# Reading an Antibody Interface on a Helix-Turn-Helix Protein

This site on a Gluconacetobacter helix-turn-helix protein mixes oily leucines, charged side chains and loop backbone. A binder must cover the nonpolar surface without leaving buried polar groups unpartnered.

Target: MNQTHLHRRRPRSERAPEIGARIREKRDLLGLTTRELGEAAGLTHGAITQYETGRASPKKERLEGLAQALGTSIEWLLTGHDPEILASAQNKLELDLLALIRKIPTDQRPIVLAAMKGIAEAAAKKT

Starting antibody Fv: VH: QVQLQQPGAELVKPGASVKLSCKASGYTSDNFFMHWVKQRPGRGLEWIGRISLYEGSTAYNEKFKSKATLTVDKPSSTAYMALSSLTSADSAVYYCARMTLKGGMYIDYWGQGTTLTVSS VL: QAVVTQESALTTSPGETVTLTCRSSTGATPNSNNLNWVQEKPDHLFTGLIGGRNNRVPGVPARFSGSLIGDKAALTITGGQTEDEAIYFCALNYNKQWVFGGGTKLTVL

Modelled complex:
Amino acid sequence: MNQTHLHRRRPRSERAPEIGARIREKRDLLGLTTRELGEAAGLTHGAITQYETGRASPKKERLEGLAQALGTSIEWLLTGHDPEILASAQNKLELDLLALIRKIPTDQRPIVLAAMKGIAEAAAKKT
Amino acid sequence: QVQLQQPGAELVKPGASVKLSCKASGYTSDNFFMHWVKQRPGRGLEWIGRISLYEGSTAYNEKFKSKATLTVDKPSSTAYMALSSLTSADSAVYYCARMTLKGGMYIDYWGQGTTLTVSS
Amino acid sequence: QAVVTQESALTTSPGETVTLTCRSSTGATPNSNNLNWVQEKPDHLFTGLIGGRNNRVPGVPARFSGSLIGDKAALTITGGQTEDEAIYFCALNYNKQWVFGGGTKLTVL
């Protein structure tokens, strides 16, 4: 048992299964074994296995090594969101739209895009 | 510093097999992947597969699974690609390219390529 | 098999900023750890530039940077130089399969 009262007092421990799934997702997409990822990140095979199964959560220093080895960001590993998309926004409107989209569940975002495309197409035809 | 050494050219007959080599030298470690890439004029770059010099694990482009076989000799840091049942479609330049395992996964060094000619 | 699409050609001038893009035909968001940028100069001289999101290969000038923009991978050259005239390939790893784009011919005039 990592902690009593995990749900409210240890947000990172509550997210350990999600963080572990993201590590596994990136490792699998790269075609790496757990030993190869461990070597790349400076960690043992056992540590990688514990993180991927959610039995432990990597601390900041280990997250840095993992993100570098996996070619991703610490933020993406922790949250599933890509901070570089926000850095690419060209103006306040784009930034506000990105922030709103991030509040929408991922499986519903294609519906929002379809609606926005419809609005844009209708606006273009009014000329 | 790090060099990937490939033979410059190979001439083979249709139906034969060939084994192309790629030797890593310089400040190498056992902790990288070797990728193999095919280039024909007008067809861009085609990824064939890669092999780990750390664990020997492989991944292949499905298009090349029956054509190419990747192996390594870890003591000499040499990767090999065997191509079988050669036809004129296999005439191309074949590159090896190193992908680091430590410090992020990026391709850093390329061999100069082996020009394979399949000719009767 | 996924197709990776790049601009066929772009033209820039010395000192200007240019951005090359790379997209998978599947519409899947490029995974930054599955991305590589490679430069080809005359006589088939290939060199690696960037891997992952923005891991610059040692020795690659700082003017080269990588990013993700929506569903595209991007290579940005900030303050381009005449020696940057080359063909630029991206490679995306899509489900353990690496696929190269067709390459972008960058002309610097």

All structures and binding effects here are computed predictions, not measurements. H: and L: mark the binder's heavy and light chains, each numbered sequentially; unprefixed residues are the target's. Each variant is compared with the template, the best design so far, and replaces it only by improving on it.

## 1. H:Phe33→Asn and H:Gly103→Thr

Is this variant predicted to be the better binder?

Result: No, far worse. In the template, H:Phe33 rests on Leu32 and Glu36, while H:Gly103 grazes Ala40 and Gln68. The variant cannot be placed reliably, so its contacts are unknown.

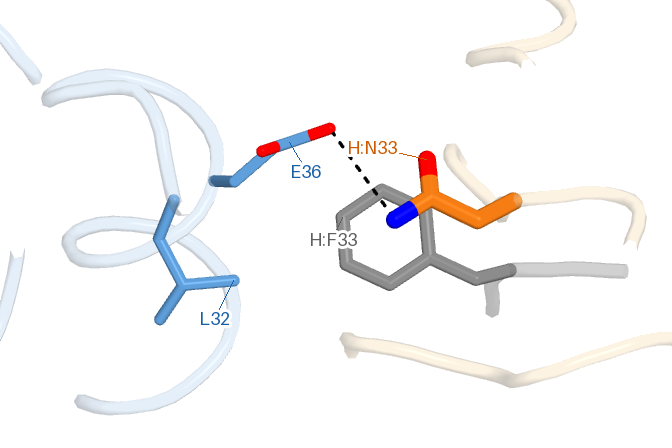
H:Phe33→Asn near Leu32 and Glu36, with the old side chain gray, the new orange and target residues blue. Here and below, any dashes link polar atoms that lie close in one sampled model; the text goes by what most predictions agree on, which may be fewer bonds.

## 2. H:Phe33→Met and H:Arg50→Val

Good or bad for predicted binding?

Result: Very bad. The ring on Leu32 goes, along with the arginine that hydrogen-bonds to Gly31's backbone. No dependable pose emerges, and either mutation could be responsible.

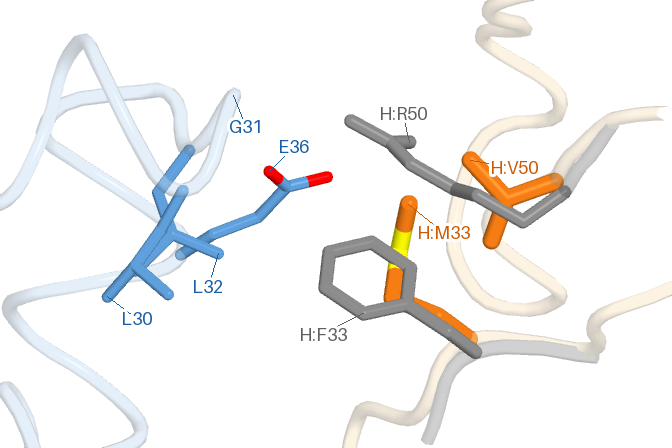
H:Phe33→Met and H:Arg50→Val near Gly31, Leu32 and Glu36.

## 3. L:Asn33→Tyr

Does predicted binding drop?

Result: No, it climbs, and this becomes the template. Asparagine sits against Gly71; tyrosine only brushes Gly71 and Lys26. The benefit may be indirect: L:Asn31 and L:Leu68 gain backbone hydrogen bonds to Lys26 and Glu84, respectively.

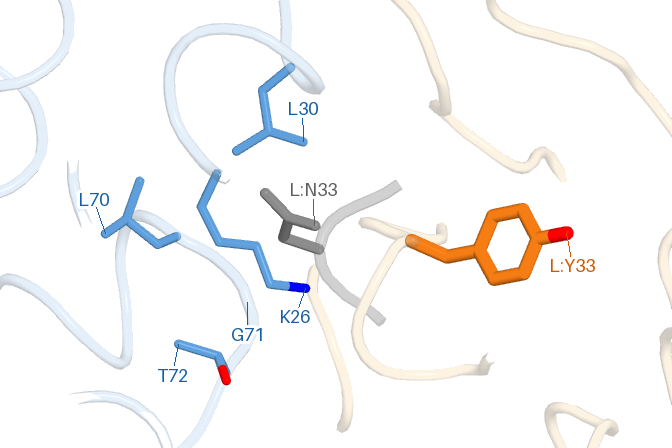
L:Asn33→Tyr near Lys26 and Gly71.

## 4. H:Arg50→Gly and H:Tyr54→Arg

What happens to binding?

Result: It likely goes far down. Position 54 trades packing on Arg35 for a salt bridge with Glu39. Glycine cannot reproduce the arginine's bond to Gly31, and H:Phe33 leaves Leu32, losses that plausibly outweigh the new charge pair.

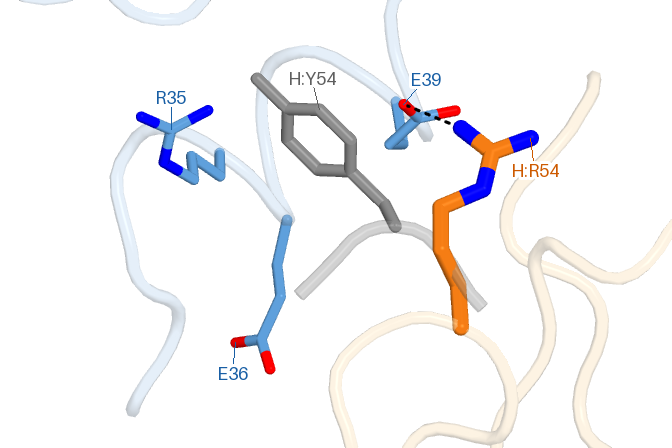
H:Tyr54→Arg near Arg35, Glu36 and Glu39.

## 5. H:Phe33→Lys and L:Lys96→Met

What do these mutations do to binding?

Result: They are predicted to impair it severely. L:Met96 preserves the backbone bond to Leu29 and packing on Gly31. H:Lys33 bonds to Gly31's backbone and pairs with Glu36, but gives up Leu32, suggesting that polar bonds substitute poorly for the ring.

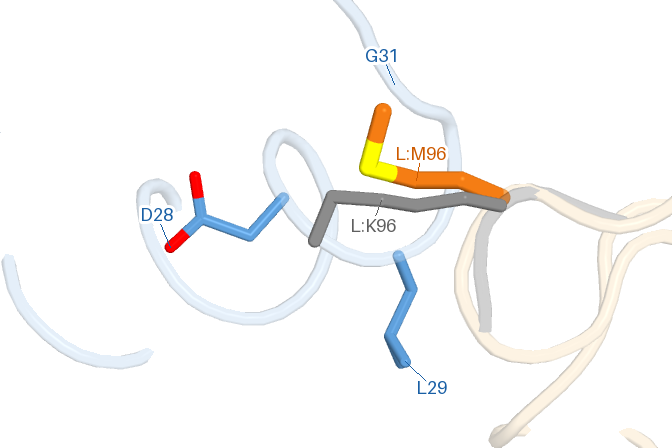
L:Lys96→Met near Asp28, Leu29 and Gly31.

## 6. H:Leu101→Tyr

Is this variant predicted to bind better?

Result: No, worse. Tyrosine keeps leucine's contacts with Glu39 and Ala40 and adds Glu36. However, hydrogen bonds from H:Asn31 to Glu39 and L:Asn55 to Gln68 disappear, perhaps because the larger ring unsettles the fit.

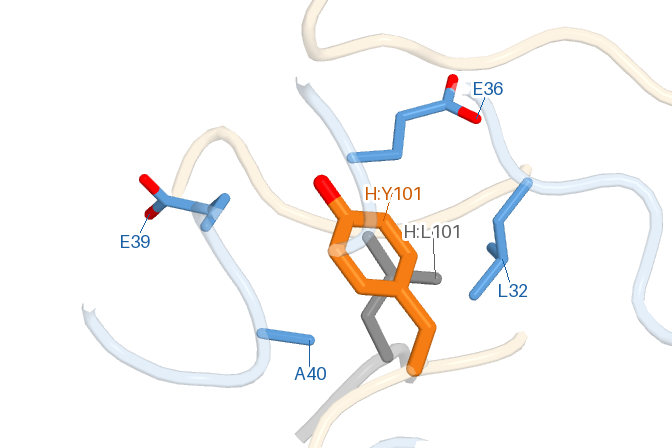
H:Leu101→Tyr near Glu36, Glu39 and Ala40.

## 7. H:Glu55→Tyr and L:Asn93→Trp

Good or bad for modelled binding?

Result: Very bad. Tyrosine removes a like charge beside Glu36 but forfeits a hydrogen bond to Thr33. Tryptophan keeps asparagine's Leu30 contact and adds packing and a hydrogen bond at Leu29. The binder shifts, possibly from the added bulk, losing bonds to Lys26 and Gln68.

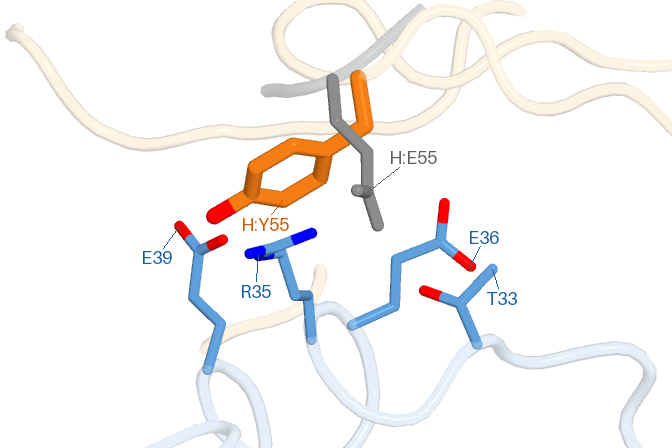
H:Glu55→Tyr near Thr33, Arg35 and Glu36.

## 8. H:Leu101→Ser and L:Tyr33→Gln

Does predicted binding drop?

Result: Yes, steeply. Glutamine skims Lys26 and Gly71 much as tyrosine does. The short serine retains Ala40 but loses Glu39, while H:Asn31 also leaves Glu39 and H:Met105 leaves Leu32. Thinner packing may explain the fall, though neither mutation is isolated.

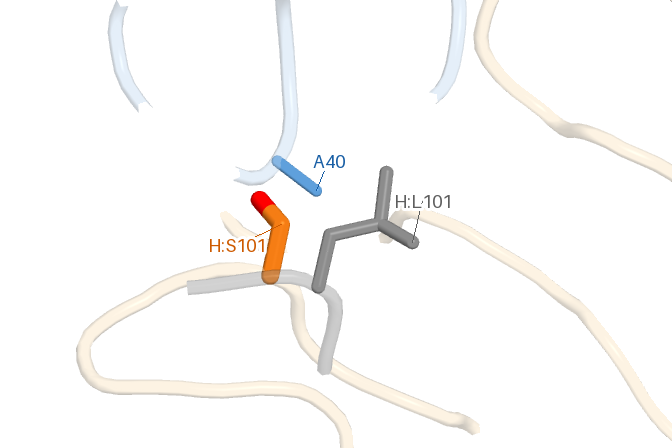
H:Leu101→Ser beside Ala40.

## 9. L:Ser32→Tyr

What happens to binding?

Result: It likely stays put, so the template stands. Serine hardly reaches Lys26 and Leu29, whereas tyrosine lies against Leu29 and Trp76. The contacts do not explain why this extra packing brings no clear benefit.

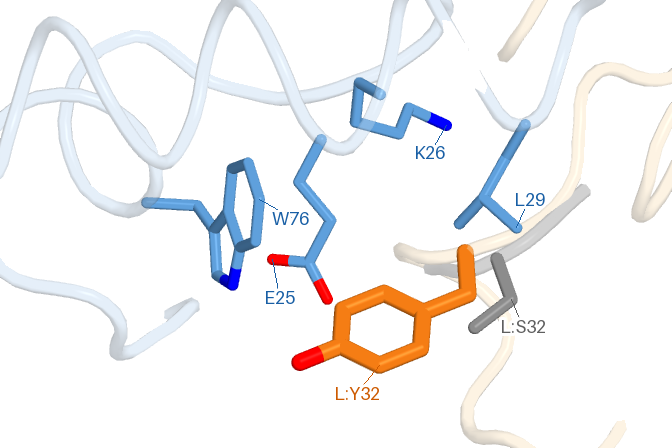
L:Ser32→Tyr near Lys26, Leu29 and Trp76.

## 10. H:Ser52→Asn and H:Tyr54→Lys

What does this pair do to binding?

Result: It is predicted to enhance it, and both mutations carry forward. Asparagine maintains serine's hydrogen bond to Glu36. Lysine gives up tyrosine's Arg35 packing and finds no stable partner, though its charge may suit the nearby glutamates. Elsewhere, L:Asn31 gains Ile85 and the light framework reaches Leu95 and Asp96, so the cause is uncertain.

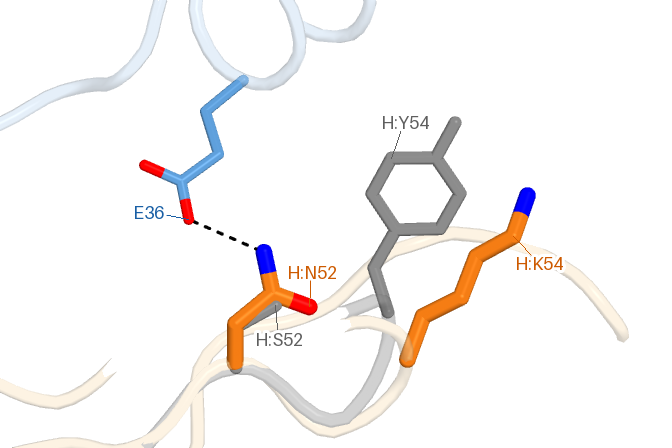
H:Ser52→Asn and H:Tyr54→Lys near Glu36.

## 11. H:Phe33→Lys

Is this variant predicted to be the better binder?

Result: No, far worse. Lysine forms a salt bridge with Glu36 but abandons Leu32, while H:Arg50 and H:Ser57 lose their bonds to Gly31 and Glu36. This single mutation suggests that the ring both covers Leu32 and supports neighboring bonds.

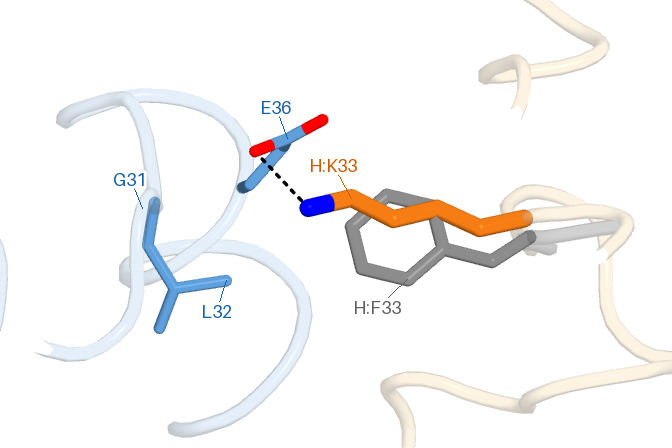
H:Phe33→Lys near Gly31, Leu32 and Glu36.

## 12. L:Asn93→Tyr and L:Tyr94→Phe

Good or bad for predicted binding?

Result: Very bad. L:Tyr93 adds Leu29 packing and a bond to Leu30's backbone, while position 94 loses its faint Leu29 contact. The binder moves and framework contacts vanish. As with tryptophan, a ring at 93 may be too bulky.

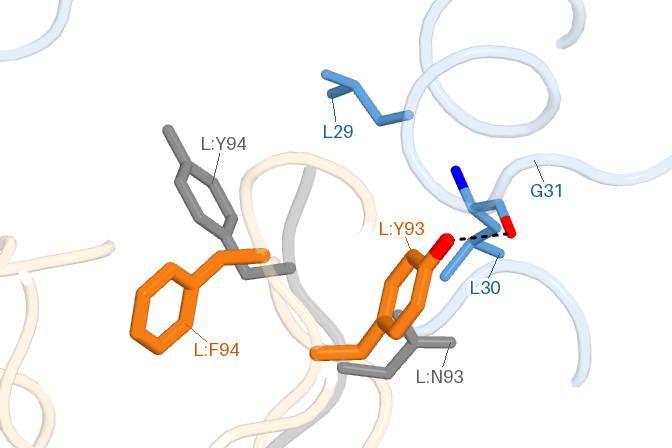
L:Asn93→Tyr and L:Tyr94→Phe near Leu29 and Leu30.

## 13. H:Ser57→Arg and L:Asn93→Ile

Does predicted binding drop?

Result: No, it climbs, giving a new template despite lost framework contacts with Leu95 and Asp96. Serine hydrogen-bonds to Glu36; the longer, positive arginine forms a salt bridge there, lies against Thr33 and bonds to Gly31's backbone. Isoleucine keeps the Leu30 contact with a better-matched nonpolar surface. Either or both may help.

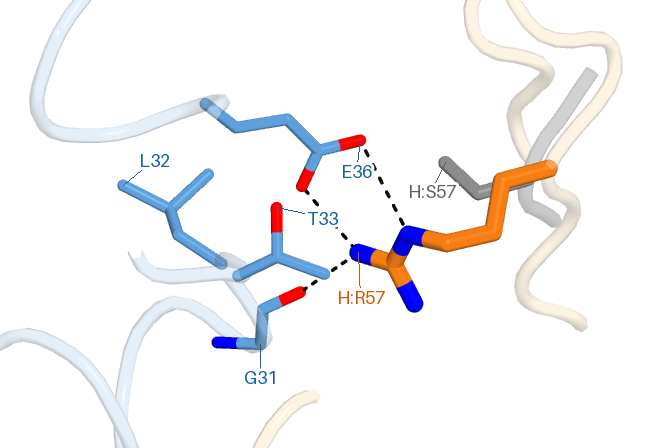
H:Ser57→Arg near Gly31, Thr33 and Glu36.

## 14. L:Pro30→Ala and L:Asn34→Val

What happens to binding?

Result: It likely goes down. Alanine loses proline's contact with Ile85. Valine still meets Leu30 but lacks the amide that bonds to Leu70's backbone. The binder shifts, plausibly because both footholds are gone.

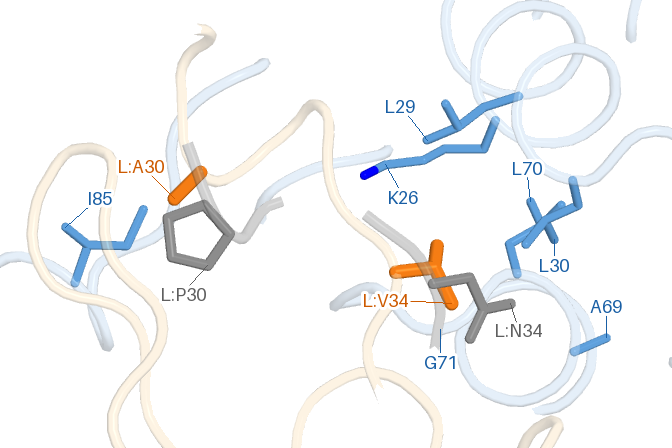
L:Pro30→Ala and L:Asn34→Val near Leu30, Leu70 and Ile85.

## 15. H:Phe33→Ile and L:Asn31→Leu

What do these mutations do to binding?

Result: They are predicted to impair it. Leucine preserves the Lys26 backbone bond and packing on Trp76 and Ile85, adding Asp82. Isoleucine loses Leu32 and only grazes Glu36, hinting that position 33 needs reach as well as nonpolar character.

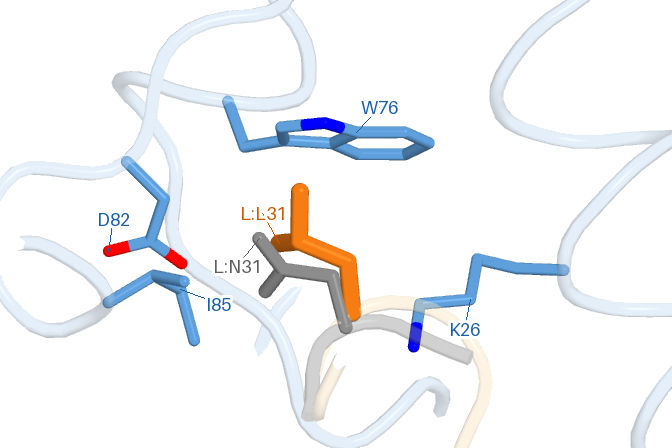
L:Asn31→Leu near Lys26, Trp76, Asp82 and Ile85.

## What this target wants

Variant 13 is best overall, with a confidently modelled interface and far better predicted binding than the start. It carries H:Ser52→Asn, H:Tyr54→Lys, H:Ser57→Arg, L:Asn33→Tyr and L:Asn93→Ile.

Final design: VH: QVQLQQPGAELVKPGASVKLSCKASGYTSDNFFMHWVKQRPGRGLEWIGRINLKEGRTAYNEKFKSKATLTVDKPSSTAYMALSSLTSADSAVYYCARMTLKGGMYIDYWGQGTTLTVSS VL: QAVVTQESALTTSPGETVTLTCRSSTGATPNSYNLNWVQEKPDHLFTGLIGGRNNRVPGVPARFSGSLIGDKAALTITGGQTEDEAIYFCALIYNKQWVFGGGTKLTVL

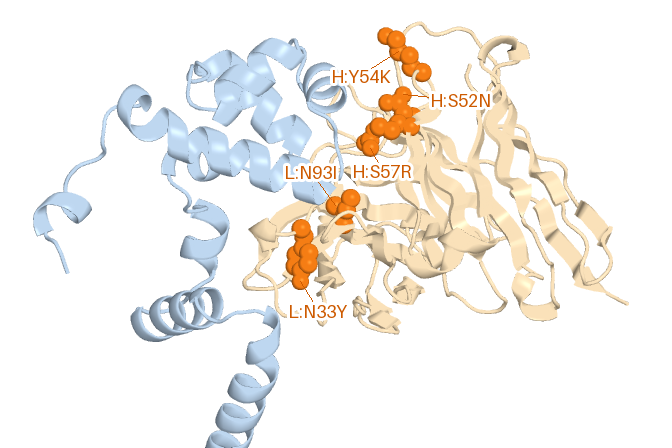
The final complex, with the target pale blue, the binder pale orange and mutated side chains as orange spheres.

The predictions favor nonpolar cover from H:Phe33 and H:Met105 on Leu32, H:Leu101 on Ala40, L:Ile93 on Leu30 and L:Pro30 on Ile85. They favor hydrogen-bond donors toward the target's backbone, with H:Arg50 and H:Arg57 at Gly31 and L:Asn34 at Leu70. Acidic residues take positive or amide partners: H:Arg57 and H:Asn52 at Glu36, and L:Arg53 at Asp82 and Glu84. Tyrosine is preferred at L:33, perhaps indirectly.

They disfavor trading H:Phe33 for a charge or enlarging H:Leu101 to tyrosine. Paired mutations also caution against other replacements of H:Phe33, removing H:Arg50 or placing a ring at L:93. A new contact is often a poor trade when it displaces established ones.